Side-chain substitutions in a minibinder against a DUF4426 domain

The binder covers a surface of the DUF4426 domain-containing protein from Oleiagrimonas where β-strands lie beside short, leucine-bearing helices. The starting design is a helical minibinder of 93 residues. All structures and changes in binding described here come from computational prediction, and none has been measured.

Target sequence: MRSTRFRVAFGLIAGCLLSTAALAGNGVWTQGDLQIRYNALPATALPASSAQQLGVKHDSHQGLLNILVTRGKDGAETSLPADIQARAMTEAGSPVRIRVREVKDDNGISYLGVFTIRHSGTLRFDLDVTPRGAASQHIQFQHAFVVD

Starting binder sequence: MSRVERFLRRAFRRFGPEQREEFLEMMESLERVFVAELRARGIEGLSREEYRRAFFDYVERHGIFILIFYFQNFKGNREVLSELYGLLSESNQ

Folding the sequences together gives this model.
Amino acid sequence: MRSTRFRVAFGLIAGCLLSTAALAGNGVWTQGDLQIRYNALPATALPASSAQQLGVKHDSHQGLLNILVTRGKDGAETSLPADIQARAMTEAGSPVRIRVREVKDDNGISYLGVFTIRHSGTLRFDLDVTPRGAASQHIQFQHAFVVD
Amino acid sequence: MSRVERFLRRAFRRFGPEQREEFLEMMESLERVFVAELRARGIEGLSREEYRRAFFDYVERHGIFILIFYFQNFKGNREVLSELYGLLSESNQ
């Protein structure tokens, strides 16, 4: 009876220790009415026609980093320009270069980072985002990719 | 039914024919990525309801950012965008 509870407790502790090394995935940073939304996905998450319009390869080895900065709340958000530096690193510690460009149209402004996913696995992202009129923010997150 | 699934079903009913086709193509792209991730994890044999819940959980965590990106950059619908921003804000509170 007591040995069963001991084994469960030991397993949970070990599992928790291992999971504490993981960074949060895609998400949002919020302060007041300012939001920085960041998301890493493979280009195959877009329709092929949309990838073509963006000038990116529609391929699971093509990674996309979307960064959207908005101000406002409750459906009254408007996008803002920002200065962005973005880098990623493989689990083995190899740097992954991210080319960031601005994407702007009548509906707003966002940022698209393009990078190569060589192997299935987790990439760790480091972002420095300076929204116009606000302080710079350092954001770290991770995302697991599956390539074909 | 999750909040994101209810929202998307309501938004879909408001679309005209062209937007409906674009939305379906986008959702199919998201589903293909989702299925590839299930396969990579060795997840099989989900019931129809388990699959739906897992898919819309995936959409809420990952796909909404792509939906916002898609509607902002291609055939934007200002009302849908505002609602998606609202949905994300509610999900993260």
């Amino acid at each position: 009876m007591r040995s069963t509870r001991f084994r469960v407790a030991f397993g949970l502790i070990a599992g928790c220790l291992l999971s504490t090394a993981a960074l949060a995935g895609n998400g949002v940073w919020t302060q007041g009415d300012l939001q920085i939304r960041y998301n890493a996905l493979p280009a195959t998450a877009l329709p092929a026609s949309s990838a073509q319009q963006l000038g990116v390869k529609h391929d699971s080895h093509q990674g996309l980093l979307n960064i959207l900065v908005t101000r406002g709340k409750d459906g009254a958000e408007t996008s803002l320009p920002a200065d962005i530096q973005a880098r990623a690193m493989t689990e083995a510690g190899s740097p992954v270069r991210i080319r960031v460009r601005e994407v702007k149209d009548d509906n707003g402004i966002s940022y698209l980072g393009v990078f190569t996913i060589r192997h299935s696995g987790t990439l760790r992202f480091d972002l420095d985002v300076t929204p116009r009129g606000a302080a710079s923010q350092h954001i770290q997150f991770q995302h697991a990719f599956v390539v074909d | 039914m999750s909040r994101v699934e209810r929202f998307l079903r309501r938004a879909f009913r408001r679309f005209g024919p062209e937007q409906r086709e674009e939305f379906l193509e986008m959702m199919e792209s998201l589903e293909r990525v989702f299925v590839a991730e299930l396969r990579a994890r060795g997840i099989e044999g989900l019931s129809r309801e388990e699959y739906r819940r897992a898919f819309f959980d995936y959409v809420e965590r990952h796909g909404i950012f792509i939906l916002i990106f898609y509607f902002q950059n291609f055939k934007g619908n200002r009302e849908v965008l505002s609602e998606l921003y609202g949905l994300l804000s509610e999900s993260n509170q």

Initially, binder helix 2 rests against target residues between Pro42 and Pro47, helix 3 crosses the strands and reaches Leu54, and helix 4 lies near Arg37. Each design is compared with the working design, the best so far, and its substitutions are kept only if they improve on it.

The first design has glutamine in place of Glu25 and methionine in place of Leu30, and is computed to be neutral. Gln25 sits more firmly on target Pro47, while Met30, like the leucine, only grazes Ala45. Elsewhere, binder Tyr70 leaves Pro47 and His62 loses its backbone hydrogen bond to target Asn39, which may offset any gain.

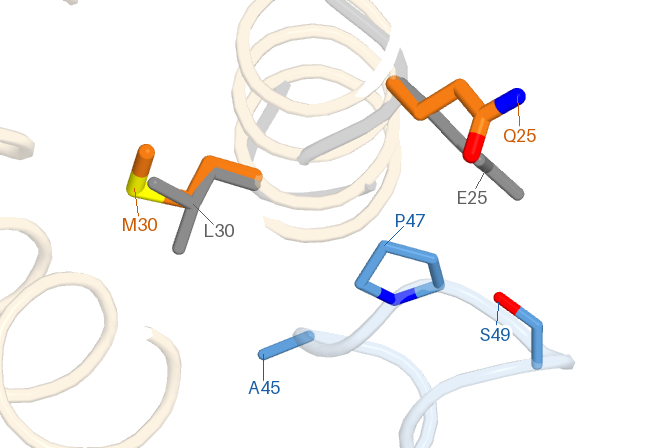
Gln25 and Met30 near target Ala45, Pro47 and Ser49, with the old binder overlaid on the new pose; old side chains are gray, new ones orange and target residues blue. The close-ups each come from a single predicted structure, whose polar contacts are dashed; some don't hold up in repeat predictions, and the text doesn't count them.

Asparagine in place of His62, with arginine in place of Tyr85, is computed to be favorable, and both enter the working design. On helix 3, Asn62 trades the backbone hydrogen bond to target Asn39 for a hydrogen bond to Asn26, a natural partner for an amide. On helix 4, Arg85 lies against target Arg37, despite their like charges, whereas the tyrosine touched Leu68. The pose shifts and binder Met26 gains target Leu46, so the benefit has several possible sources.

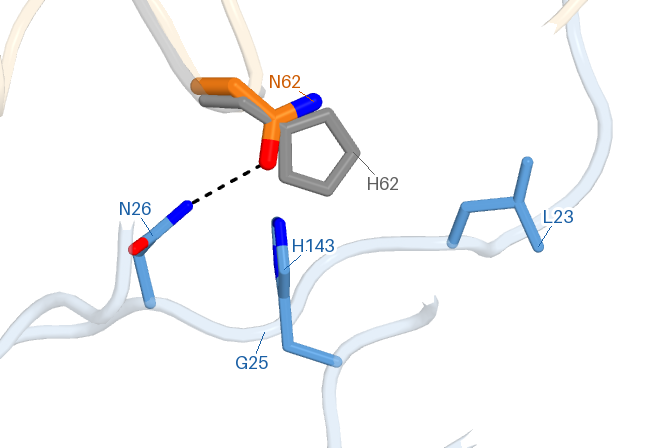
Asparagine in place of His62 near target Gly25, Asn26 and His143, with the old binder overlaid on the new pose.

Glutamine in place of Met27 and methionine in place of Phe55 are together computed to be unfavorable. Neither position holds a steady target contact before or after. The binder moves, forming some new contacts but losing those of Met26 with target Leu46 and Arg61 with Asn26. The effect is presumably indirect, perhaps through the packing of the binder's own helices.

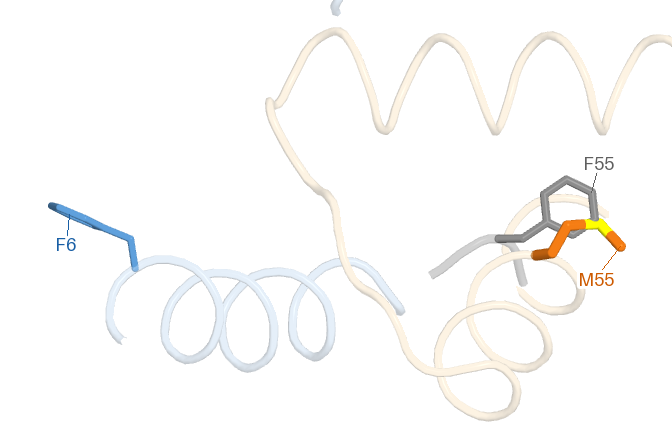
Methionine in place of Phe55, shown with target Phe6.

With alanine in place of Leu24 and tryptophan in place of Phe65, the computed result is essentially unchanged. Position 24 stays clear of the target. The larger ring at 65 keeps target Gly27 and Asn39 and reaches Val28 and Arg37, but leaves Asn26, as does binder Asn62. More aromatic surface brings no evident advantage at this rather polar site.

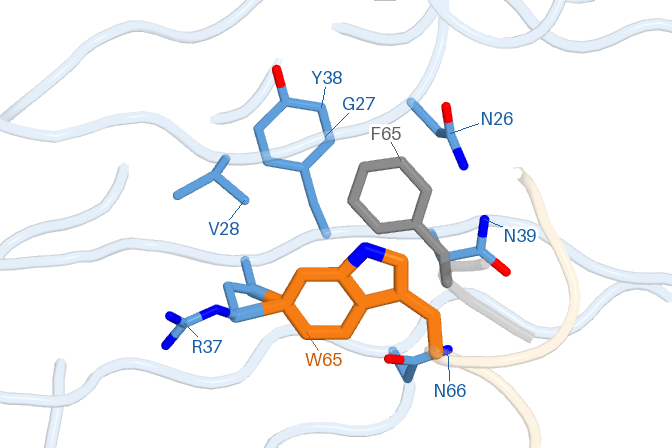
Tryptophan in place of Phe65 among target Asn26, Gly27, Val28, Arg37 and Asn39.

The next design, with isoleucine in place of both Val33 and Ala54, is computed to be unfavorable. Ile33 covers the same target residues as valine, Pro42 and Ala45, and position 54 remains out of contact. The added bulk may displace the helices, since binder Asn62 loses target Asn26 and Phe65 loses Gly27.

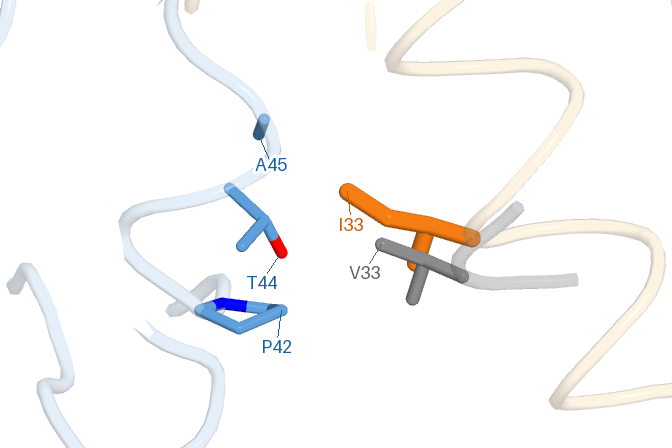
Isoleucine in place of Val33 beside target Pro42, Thr44 and Ala45.

Lysine in place of both Leu30 and Arg48 is computed to be strongly unfavorable. The complex can no longer be modelled with confidence, so there are no new contacts to interpret. Previously, Leu30 only brushed target Ala45 and Arg48 had no lasting contact. Because methionine was tolerated at 30, a charge in a position that needs a nonpolar residue is a plausible but unproven cause.

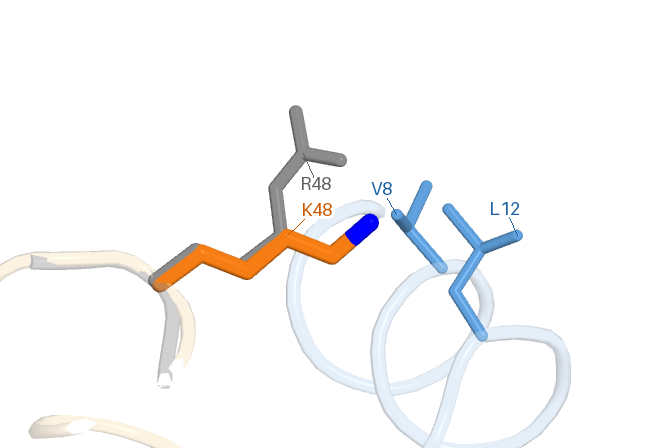
Lysine in place of Arg48, overlaid on the earlier design's pose, with target Val8 and Leu12.

An unfavorable result is computed for glutamine in place of both Phe23 and Glu28. These helix 2 positions have no steady target contact in either design, so local contacts do not explain it. In the altered pose, binder Asn62 reverts to a backbone hydrogen bond with target Asn39, Phe65 leaves Asn26 and Met26 leaves Leu46.

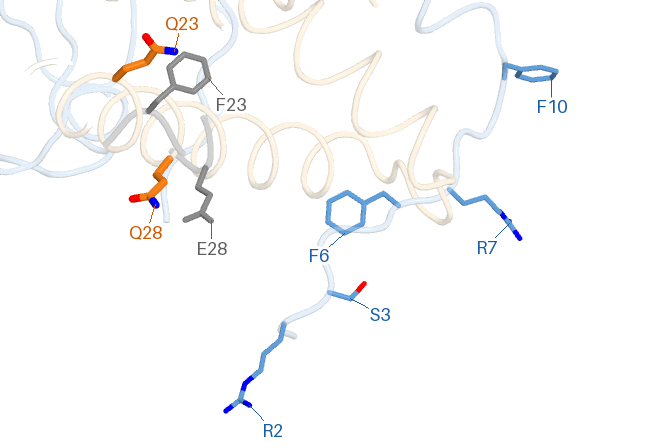
Glutamine in place of Phe23 and Glu28, shown with target Phe6, Arg7 and Phe10.

Alanine in place of Met26, combined with leucine in place of Arg41, is computed to be unfavorable. The methionine lay across target Leu46 and Pro47, whereas alanine hardly reaches Pro47. Leu41 makes glancing contact with target Leu18, where arginine had no steady partner. That seems poor compensation for uncovering a hydrophobic patch.

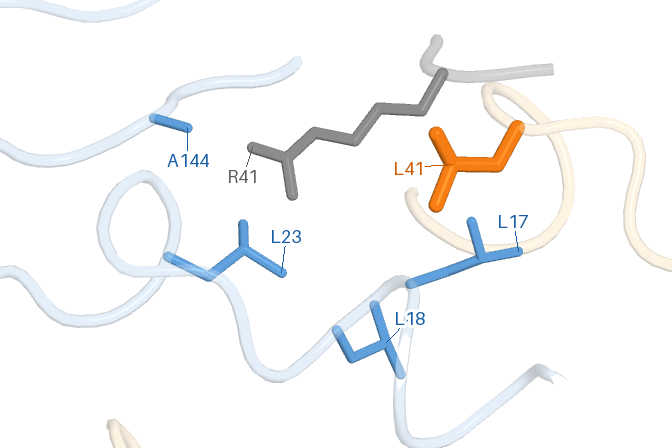
Leucine in place of Arg41 near target Leu17, Leu18 and Leu23.

A design with valine in place of Gln72 and serine in place of Phe74 is computed to be strongly unfavorable. Phe74 covered Ser50, Gln53 and Leu54 on a target helix, but serine retains only a faint contact with Gln53. Val72 replaces the glutamine's light contacts by pressing a nonpolar group against target Asp105. Both changes could cost, and binder Met26 and Phe69 also lose target Leu46.

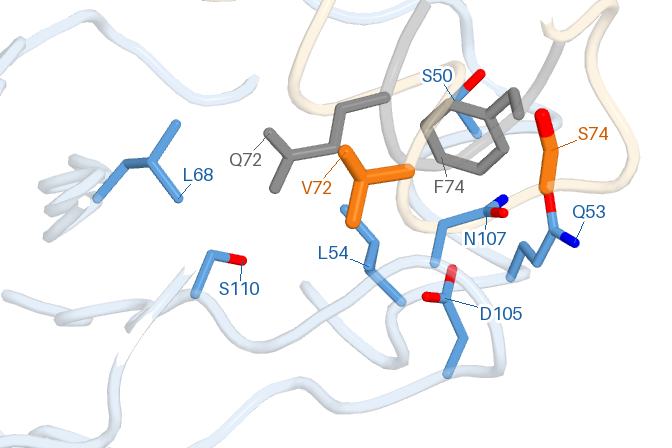
Val72 and Ser74 with target Ser50, Gln53, Leu54 and Asp105.

Serine in place of Ala40 and leucine in place of Phe55 give a design computed to be unfavorable. Ser40 touches target Val146 as alanine did, position 55 stays off the interface, and binder Asn62 loses its bond to target Asn26. Both designs lacking Phe55 fare worse, suggesting a structural role for the ring, although each carries a second substitution.

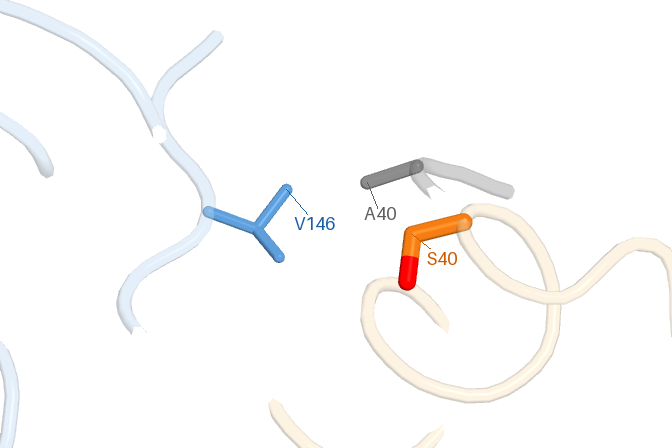
Serine in place of Ala40 beside target Val146.

For glutamate in place of Arg61 with tyrosine in place of Phe65, the computed effect is unfavorable. Glu61 keeps the backbone hydrogen bond to target Asn26 and adds bonds to Thr20 and the Ala21 backbone. Tyr65 stays on Asn26 and Asn39 and now hydrogen-bonds to the Gly27 backbone. These apparent gains leave the outcome unexplained, and show that added hydrogen bonds need not improve a design.

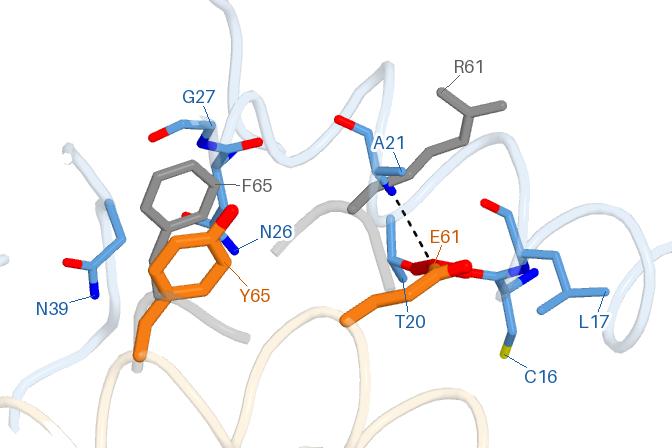
Glu61 and Tyr65 with target Thr20, Ala21, Asn26, Gly27 and Asn39.

Asparagine in place of Phe65 and phenylalanine in place of Ile66 are computed to be favorable, and both join the working design. Where the ring simply lay on the target, Asn65 bonds to the backbone of Gly27 and Tyr38, and through its own backbone to Asn26. A compact amide can both donate and accept hydrogen bonds, which probably suits these strands. Phe66 extends the isoleucine's contact with target Leu41 to Ala45 and Leu46, though binder Met26 and Phe69 withdraw from Leu46. Binder Glu60 and Arg61 gain backbone bonds to Asn26 as Asn62 lets go of it. The shares of the two substitutions cannot be separated.

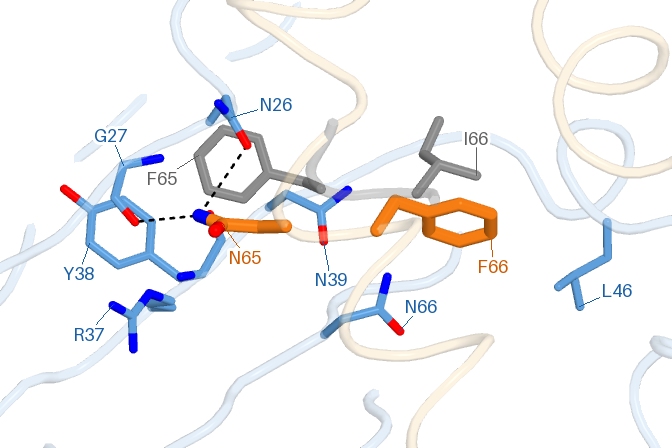
Asn65 and Phe66 with target Asn26, Gly27, Tyr38, Asn39 and Leu46.

Isoleucine in place of Phe12, with aspartate in place of Glu49, is computed to make little difference. Neither position engages the target steadily before or after, and each keeps its nonpolar or acidic character.

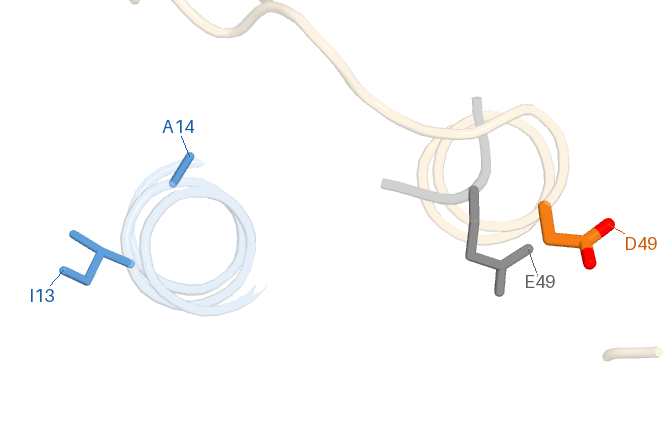
Aspartate in place of Glu49, shown with target Ile13 and Ala14.

Histidine in place of Ala40, isoleucine in place of Glu49 and leucine in place of Phe66 are jointly computed to be favorable, and all are retained. His40 stays on target Val146, and Ile49 has no steady contact. Leu66 covers Leu41, Ala45 and Leu46 as phenylalanine did, so this patch does not seem to need a ring. The smaller side chain may leave room for binder Met26, which returns to Leu46. Binder Glu37 also reaches target Val146, while Ser29 and Arg78 lose hydrogen bonds to the target backbone.

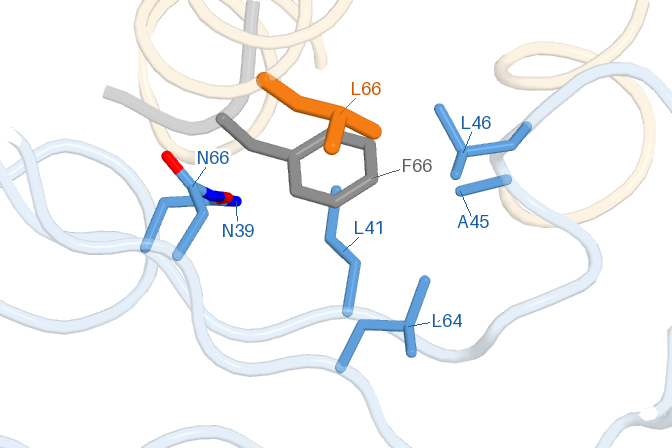
Leucine in place of Phe66 beside target Leu41, Ala45 and Leu46.

Phenylalanine in place of Glu37, with valine in place of Leu81, is computed to be favorable, and the pair is kept. Phe37 touches target Val146 less than glutamate did, and position 81 remains off the target, so direct contacts do not account for the gain. In the shifted pose, binder Asn65 adds a backbone hydrogen bond to target Asn66 and Ile68 meets target Leu68, while hydrogen bonds to Asn107 are lost.

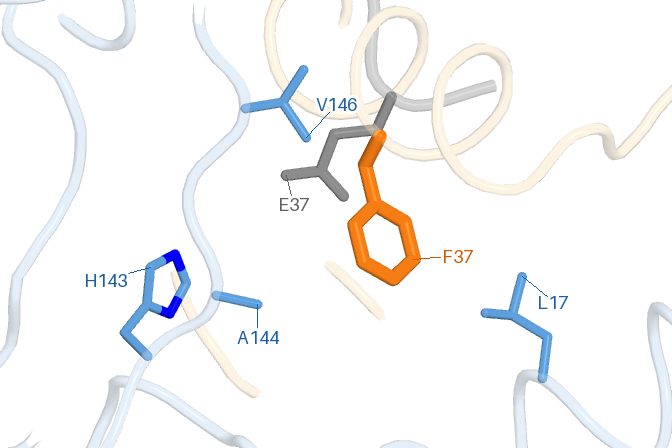
Phenylalanine in place of Glu37, shown with target Leu17, His143 and Val146.

This design is the best overall, with a confidently modelled interface and a large predicted improvement over the start. It carries Phe37, His40, Ile49, Asn62, Asn65, Leu66, Val81 and Arg85.

Final binder sequence: MSRVERFLRRAFRRFGPEQREEFLEMMESLERVFVAFLRHRGIEGLSRIEYRRAFFDYVERNGINLLIFYFQNFKGNREVVSELRGLLSESNQ

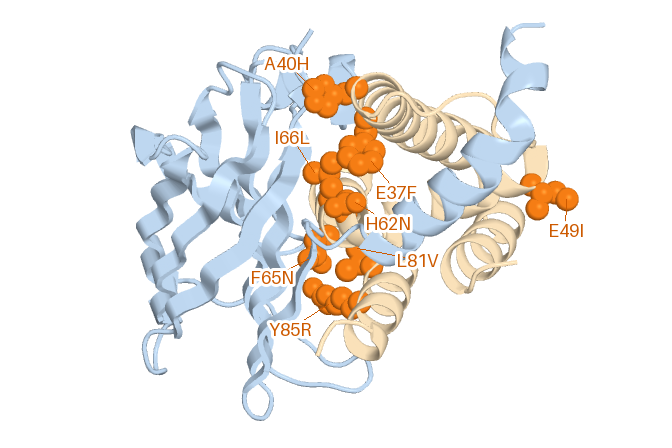
The final complex, with the target pale blue, the binder pale orange and side chains that differ from the start as orange spheres.

On this target, the predictions favor a polar stretch of binder helix 3 beside a hydrophobic face. Asparagines suit binder positions 62 and 65, the first finally bonding to target Gly25 and His143 and the second to the strand backbone, while the backbone of residues 60 and 61 holds Asn26. Nonpolar side chains carry the adjoining surface: Met26 and Leu66 on target Leu46, Val33 on Pro42 and Ala45, and Phe69 and Phe74 on Leu54. At the edges, binder His40 rests on target Val146, and Arg85 forms a salt bridge with Glu77 that may offset its closeness to Arg37.

Because every design combines substitutions, cautions about single positions remain inferences. The predictions argue against shrinking binder Met26 or Phe74, placing a charge at 30, enlarging Val33, or stripping the rings from Phe23 and Phe55, even though those two make no steady contact with the target.